A phenylalanine sits on an exposed strand of the target, a MaoC-like domain-containing protein from the TACK group of archaea. The binder, a 74-residue miniprotein, pairs its second strand with that strand and lays its first helix alongside. All structures and outcomes here are model predictions, and experiments could show different effects on binding.

Target sequence: MSSNKAPPLTFDDFEIGMKFISPRITVTDAHIVLFAGLSGDFNPLHVDDVFAKKTVFGSRIAHGLLTITLLSGHMGMLVAGTAIAFLEMYTKFLKPVRVGDTIYGEAEVIDKRPVEKYNGGIVTIKSLIKNQNNEVLVESESKLLVSRVRIY

Starting binder: SVRIRIDDDGHLEIRIRFDYVDVDGDDPDADPPSDAAQLRAILLAHRAAFSVAPALGPGEEVEFTLDELDSMFS

Each trial edits the binder and is compared with the reference, the best design so far. Edits made together share their outcome.

What happens with Leu12Phe and Arg47Asn? The design ranks far worse. Phe12 keeps the strand's backbone hydrogen bonding and side-chain contact with target Phe93, while the shorter Asn47 hardly reaches target Asp41 from the helix. Binder Arg17 also loses its salt bridge to target Glu88.

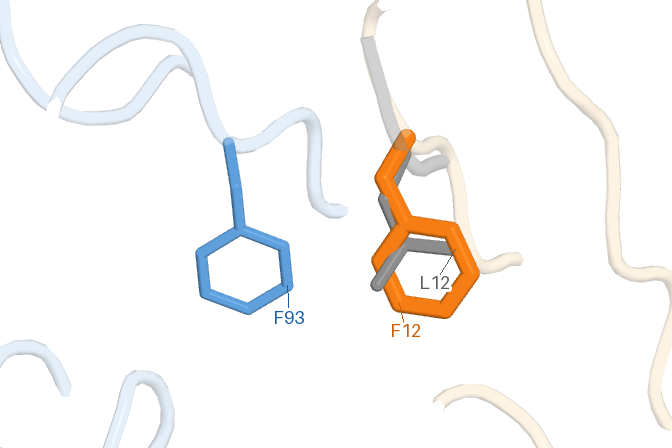
Leu12Phe beside target Phe93, with the old side chain gray, the new one orange and target residues blue. The close-ups each come from a single predicted structure, whose polar contacts are dashed; a bond that most other predictions lack is treated as absent in the text.

How do Arg15His and Arg47Gln fare? Predicted affinity decreases. On the strand, His15 still lies against target Glu88 and Tyr90, but a hydrogen bond replaces the salt bridge to Glu88. Gln47 stays against target Asp41. Removing positive charge near these acidic residues may be the cost.

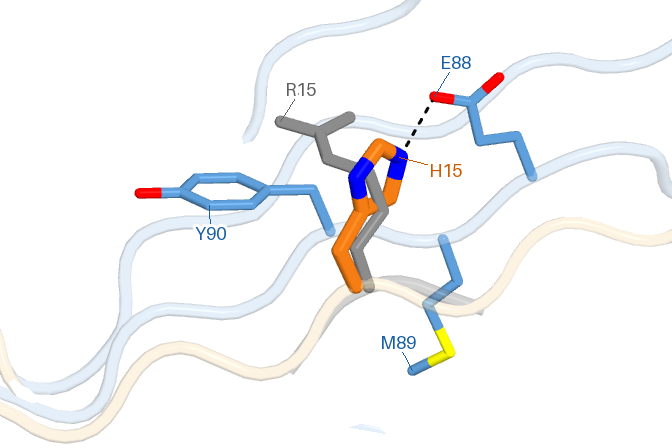
Arg15His with target Glu88, Met89 and Tyr90.

What about Arg15Ile with Phe18Met? The calculation disfavors the pair. Ile15 retains target Tyr90 but cannot form the salt bridge to Glu88. Further along the strand, Met18 preserves the contacts with target Phe86 and Leu87, so the lost charge pair is a plausible explanation.

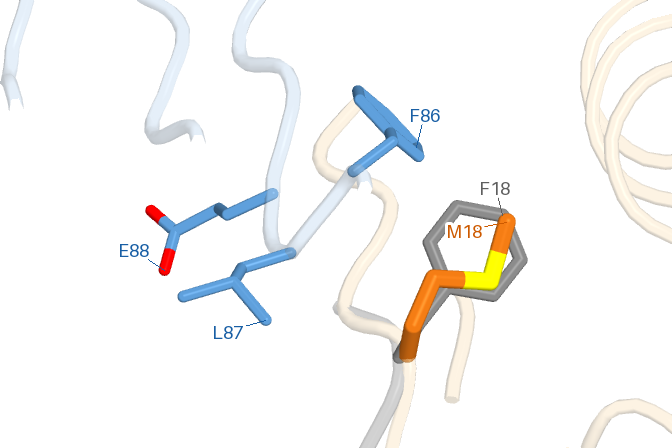
Phe18Met with target Phe86, Leu87 and Glu88.

What do Arg17Tyr and Val21Leu do? They are predicted to strengthen binding, and this design becomes the reference. Tyr17 rests against target Glu88 without the former salt bridge, and Leu21, in the loop, keeps target Tyr118 but leaves Leu87. The gain may arise nearby: binder Ile16 now meets the side chain of target Met89, and binder Asp22 and Val23 gain contacts with target Lys117 and Tyr118, respectively.

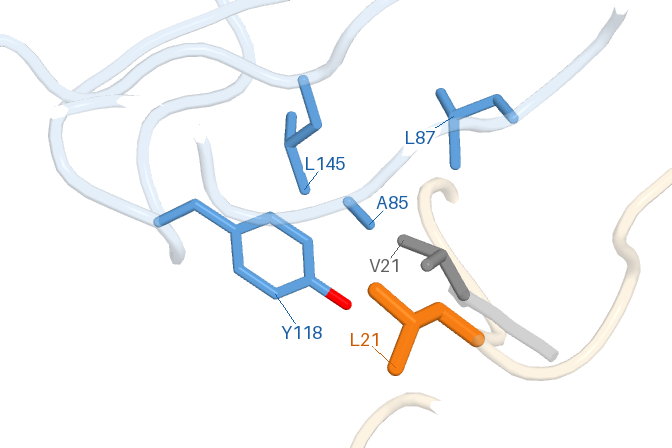
Val21Leu with target Ala85, Leu87, Tyr118 and Leu145.

Where do Ile16Lys, Asp22Phe and Ile42Leu lead? Predicted affinity falls sharply. Lys16 keeps its backbone pairing with target Met89 but loses the side-chain contact, and its charge probably suits this nonpolar spot poorly. In the loop, Phe22 gives up a backbone hydrogen bond to target Lys117. On the helix, Leu42 trades target Leu65 for Phe86.

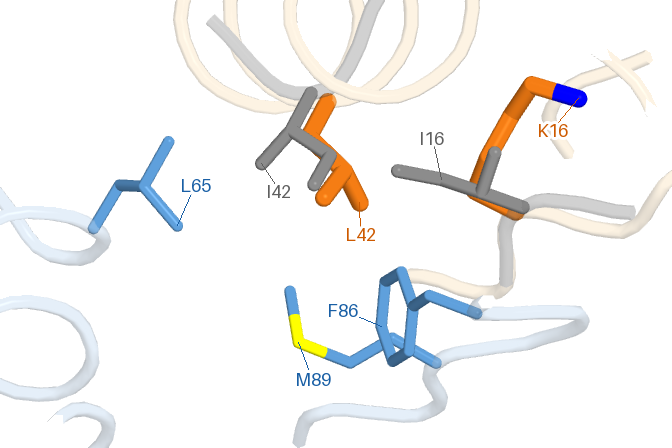
Ile42Leu and Ile16Lys with target Leu65, Phe86 and Met89.

How does the binder respond to His11Ile, Ile16Met and Arg47Gln? It ranks far worse. At the start of the strand, Ile11 touches target Lys92 and Leu94 as histidine did. Met16, though nonpolar, loses the side-chain contact with target Met89, suggesting that shape matters here. Gln47 gives up target Asp41 and a hydrogen bond to the backbone of target Ser39.

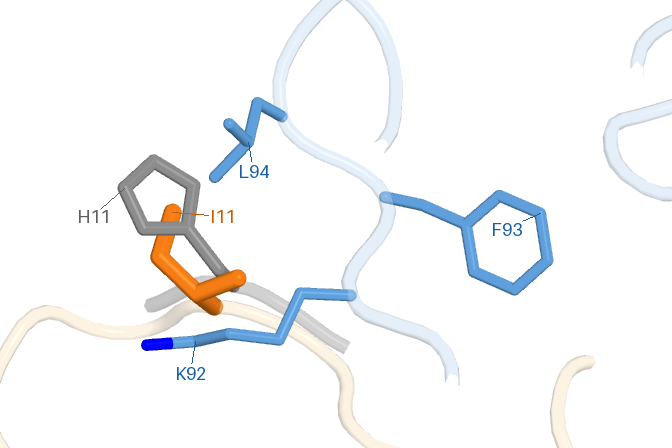
His11Ile with target Lys92, Phe93 and Leu94.

What follows from the helix edits His46Gln and Phe50Ser? The calculation favors them, and both enter the reference. Binder His46 lay against target Leu65, Met89 and Phe93 and hydrogen-bonded to Thr91. Gln46 instead nestles by target Phe35 and His63, bonding to Asp41 and the backbone of Gly64 and Leu65. Ser50 exchanges the ring's contacts with target Gly64 and Phe93 for hydrogen bonds to Asp41 and Asn43. This polar patch appears to reward hydrogen-bonding partners over bulk.

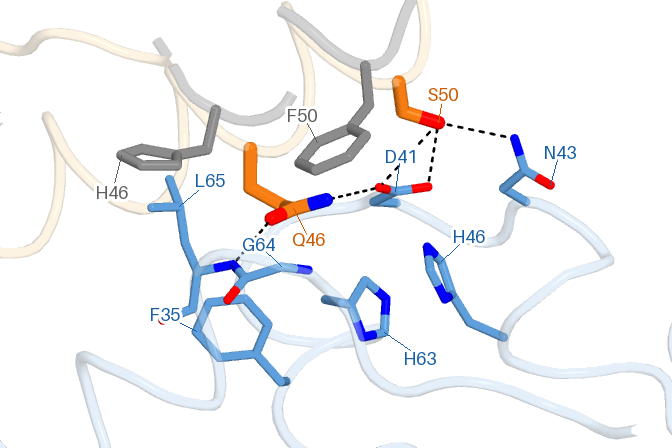
His46Gln and Phe50Ser with target Phe35, Asp41, Asn43, His63, Gly64 and Leu65.

What comes of Asp8Glu, Tyr20Phe and Leu39Phe? They are expected to enhance affinity, and all are carried forward. Positions 8 and 39 have no lasting target contact before or after. Nor did Tyr20 in the reference, but Phe20 settles from the loop among target Leu87, Val115, Tyr118, Ile122 and Leu145. Shedding the hydroxyl probably makes the ring easier to bury, though the edit is not tested alone.

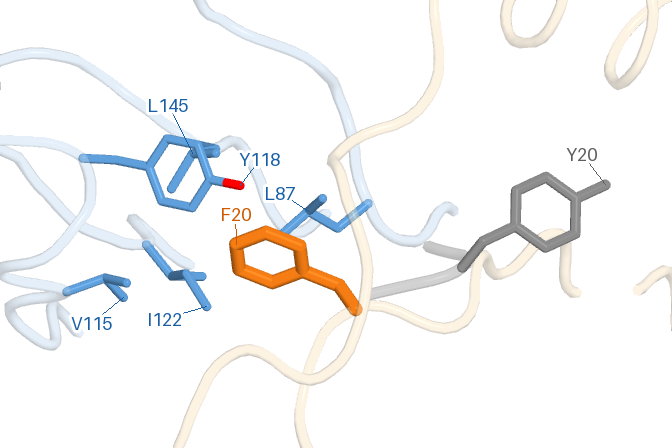
Tyr20Phe with target Leu87, Val115, Tyr118, Ile122 and Leu145, the old binder laid onto the new pose.

What is the effect of Asp7Met, Leu43Lys and Ala45Val? They are predicted to weaken binding greatly. Met7, on the first strand, cannot keep the salt bridge to target Lys92. On the helix, Lys43 leaves target Phe35 and only grazes Leu38 and Ser39, where leucine fitted closely. Val45 gains contact with target Leu65, apparently too little to compensate.

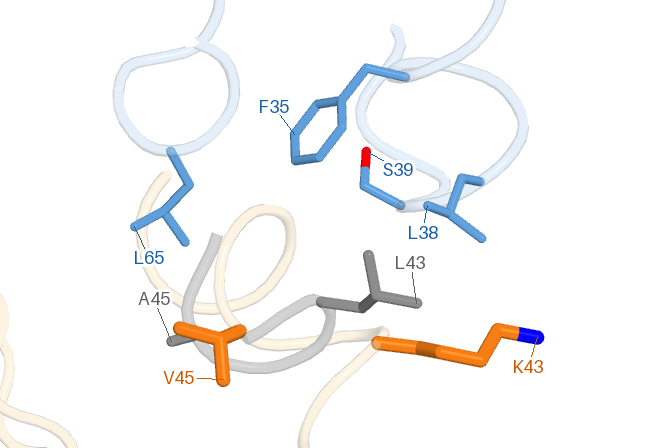
Leu43Lys and Ala45Val with target Phe35, Leu38, Ser39 and Leu65.

How do Pro32Val and Gln46Val compare with the reference? They rank worse. In the loop, Val32 swaps target Leu145 for Ala85. Val46 keeps most of glutamine's neighbors, but its nonpolar side chain cannot hydrogen-bond to target Asp41 or the backbone of Gly64 and Leu65. Filling this space seems insufficient without those bonds.

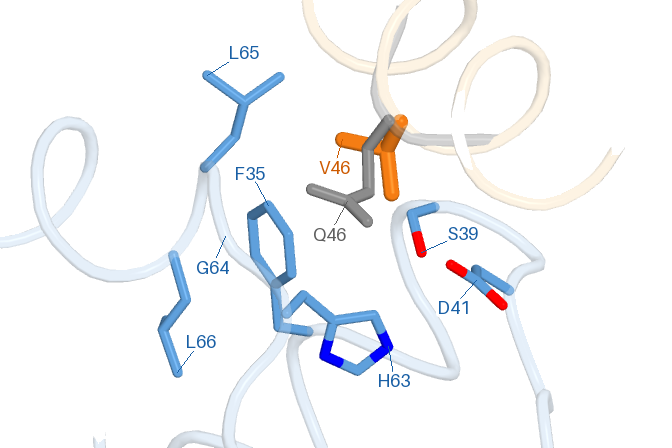
Gln46Val with target Phe35, Ser39, Asp41, His63, Gly64 and Leu65.

What happens with Leu12Met and Gly25Arg? They are expected to reduce affinity. Met12 engages target Phe93 as leucine did, while Arg25 loses the backbone hydrogen bond to target Arg113. The loop may need glycine's flexibility, or the like charges may repel. Binder Phe20 also slips off target Leu87.

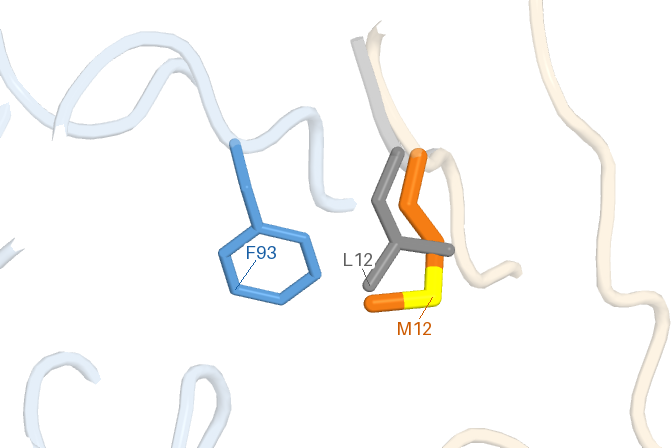
Leu12Met beside target Phe93.

How about His11Asn, Leu12Gln and Phe20Tyr? The calculation disfavors this set. Asn11 keeps target Lys92 but loses Phe93 and Leu94, while Gln12 holds its contacts with target Phe93. Tyr20 abandons the nonpolar pocket and merely brushes target Phe86, consistent with a hydroxyl being unwelcome inside.

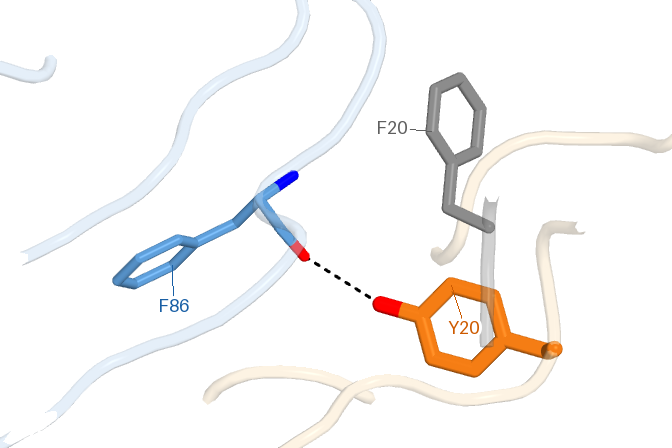
Phe20Tyr near target Phe86, the old binder laid onto the new pose.

What do Ile14Val, Ala45Pro and Gln46Asn bring? Predicted affinity drops steeply, and the binder shifts on the target. The smaller Val14 on the strand no longer reaches target Leu65. Asn46 keeps glutamine's hydrogen bonds but fits less closely against target Ser39 and Asp41. Pro45 hardly touches the target, yet proline lacks a backbone hydrogen-bond donor and may distort the helix.

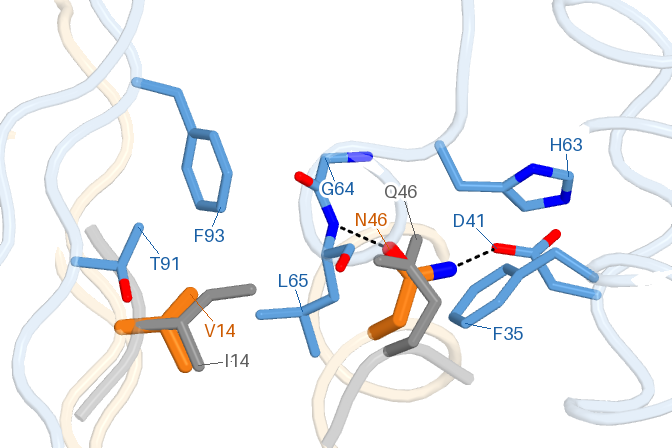
Gln46Asn and Ile14Val with target Phe35, Asp41, His63, Gly64, Leu65, Thr91 and Phe93.

Where do Ile14Trp, Phe20Tyr and Asp26Ile leave the design? It ranks far worse. Trp14 still meets target Leu65 and Phe93 but loses a hydrogen bond to Thr91, perhaps through its bulk. Tyr20 again leaves the pocket, this time bonding to the backbone of target Phe86. In the loop, Ile26 loses its backbone hydrogen bond to target Arg113.

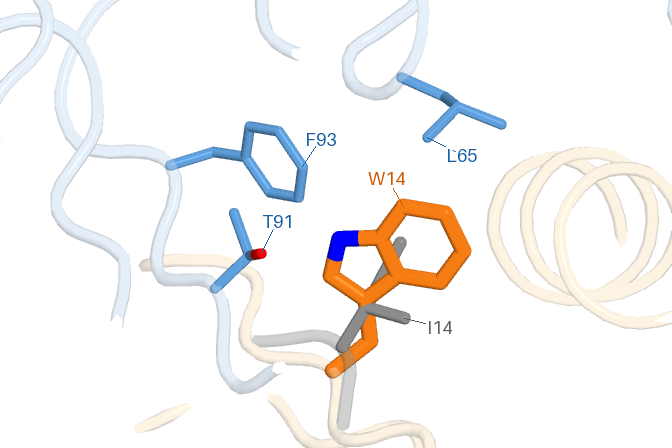
Ile14Trp with target Leu65, Thr91 and Phe93.

What results from Arg15Phe, Tyr17Lys and Ser50Pro? The calculation strongly disfavors them. Phe15 covers target Glu88 and Tyr90 without the salt bridge, and Lys17 touches Glu88 but forms no replacement. Pro50 cannot make serine's hydrogen bonds to target Asp41 and Asn43. Polar anchors thus disappear from both strand and helix, which probably explains the loss.

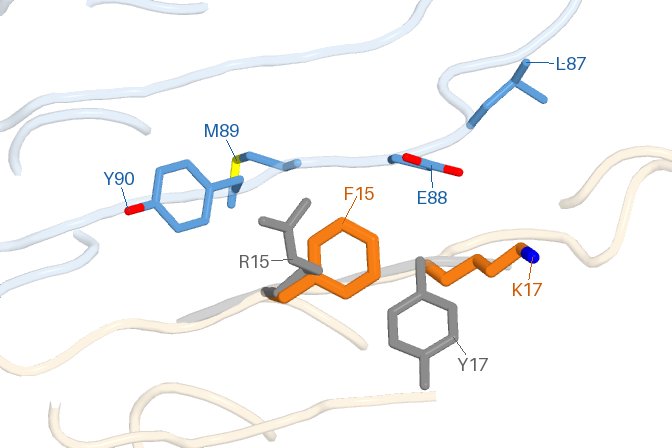
Arg15Phe and Tyr17Lys with target Leu87, Glu88, Met89 and Tyr90.

How do His11Trp, Ile16Leu and Ile42Leu fare? They are predicted to weaken binding. Trp11 loses target Phe93, Leu16 loses target Phe86, and Leu42 moves from target Phe86 to Phe35. Leucine branches differently from isoleucine, and may fill the space between the binder's strand and helix less well.

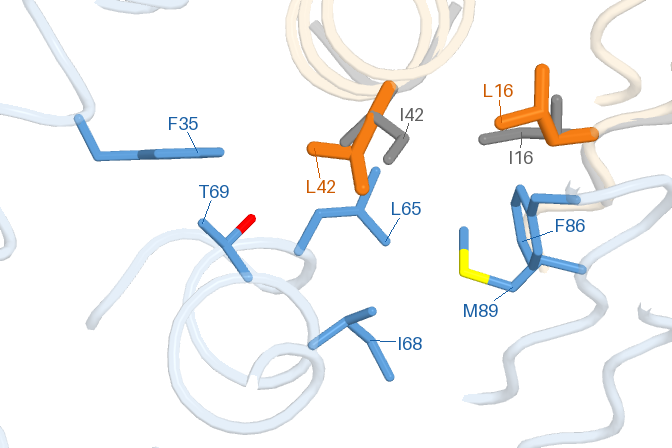
Ile42Leu and Ile16Leu with target Phe35, Leu65, Ile68, Thr69, Phe86 and Met89.

The best design overall carries Asp8Glu, Arg17Tyr, Tyr20Phe, Val21Leu, Leu39Phe, His46Gln and Phe50Ser. It ranks far better than the start, and its interface is predicted with confidence.

Final binder: SVRIRIDEDGHLEIRIYFDFLDVDGDDPDADPPSDAAQFRAILLAQRAASSVAPALGPGEEVEFTLDELDSMFS

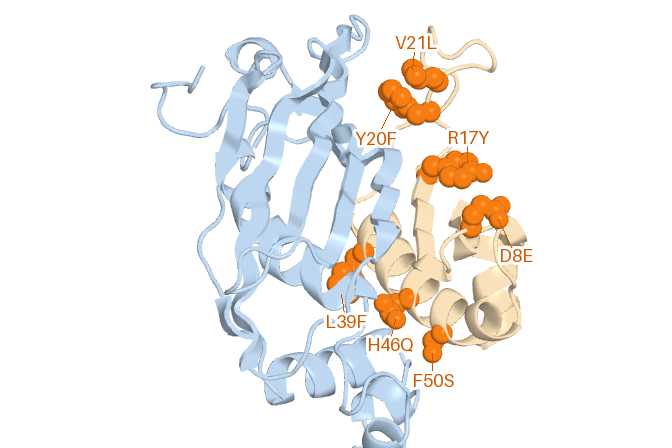
The final complex, with the target pale blue, the binder pale orange and side chains that differ from the start as orange spheres.

For this target, the predictions favor a strand whose positions 12, 14, 16 and 18 pair with the backbone of target Phe93, Thr91, Met89 and Leu87. Those positions are best kept nonpolar, with isoleucine at 14 and 16. Binder Arg15 and Asp7 supply charge partners for target Glu88 and Lys92. In the loop, the favored design buries Phe20 in the pocket around target Leu87 and Ile122, and keeps Gly25 and Asp26 beside target Arg113. The helix offers nonpolar Ile42 and Leu43 to the surface around target Leu65 and Phe35, then polar Gln46 and Ser50 to the patch around target Asp41.

Designs rank lower when they add a hydroxyl at binder position 20, put lysine at 16 or 43, remove the arginine at 15 or 47, or introduce proline into the helix. Since every edit comes with others, these preferences remain inferences from the predictions.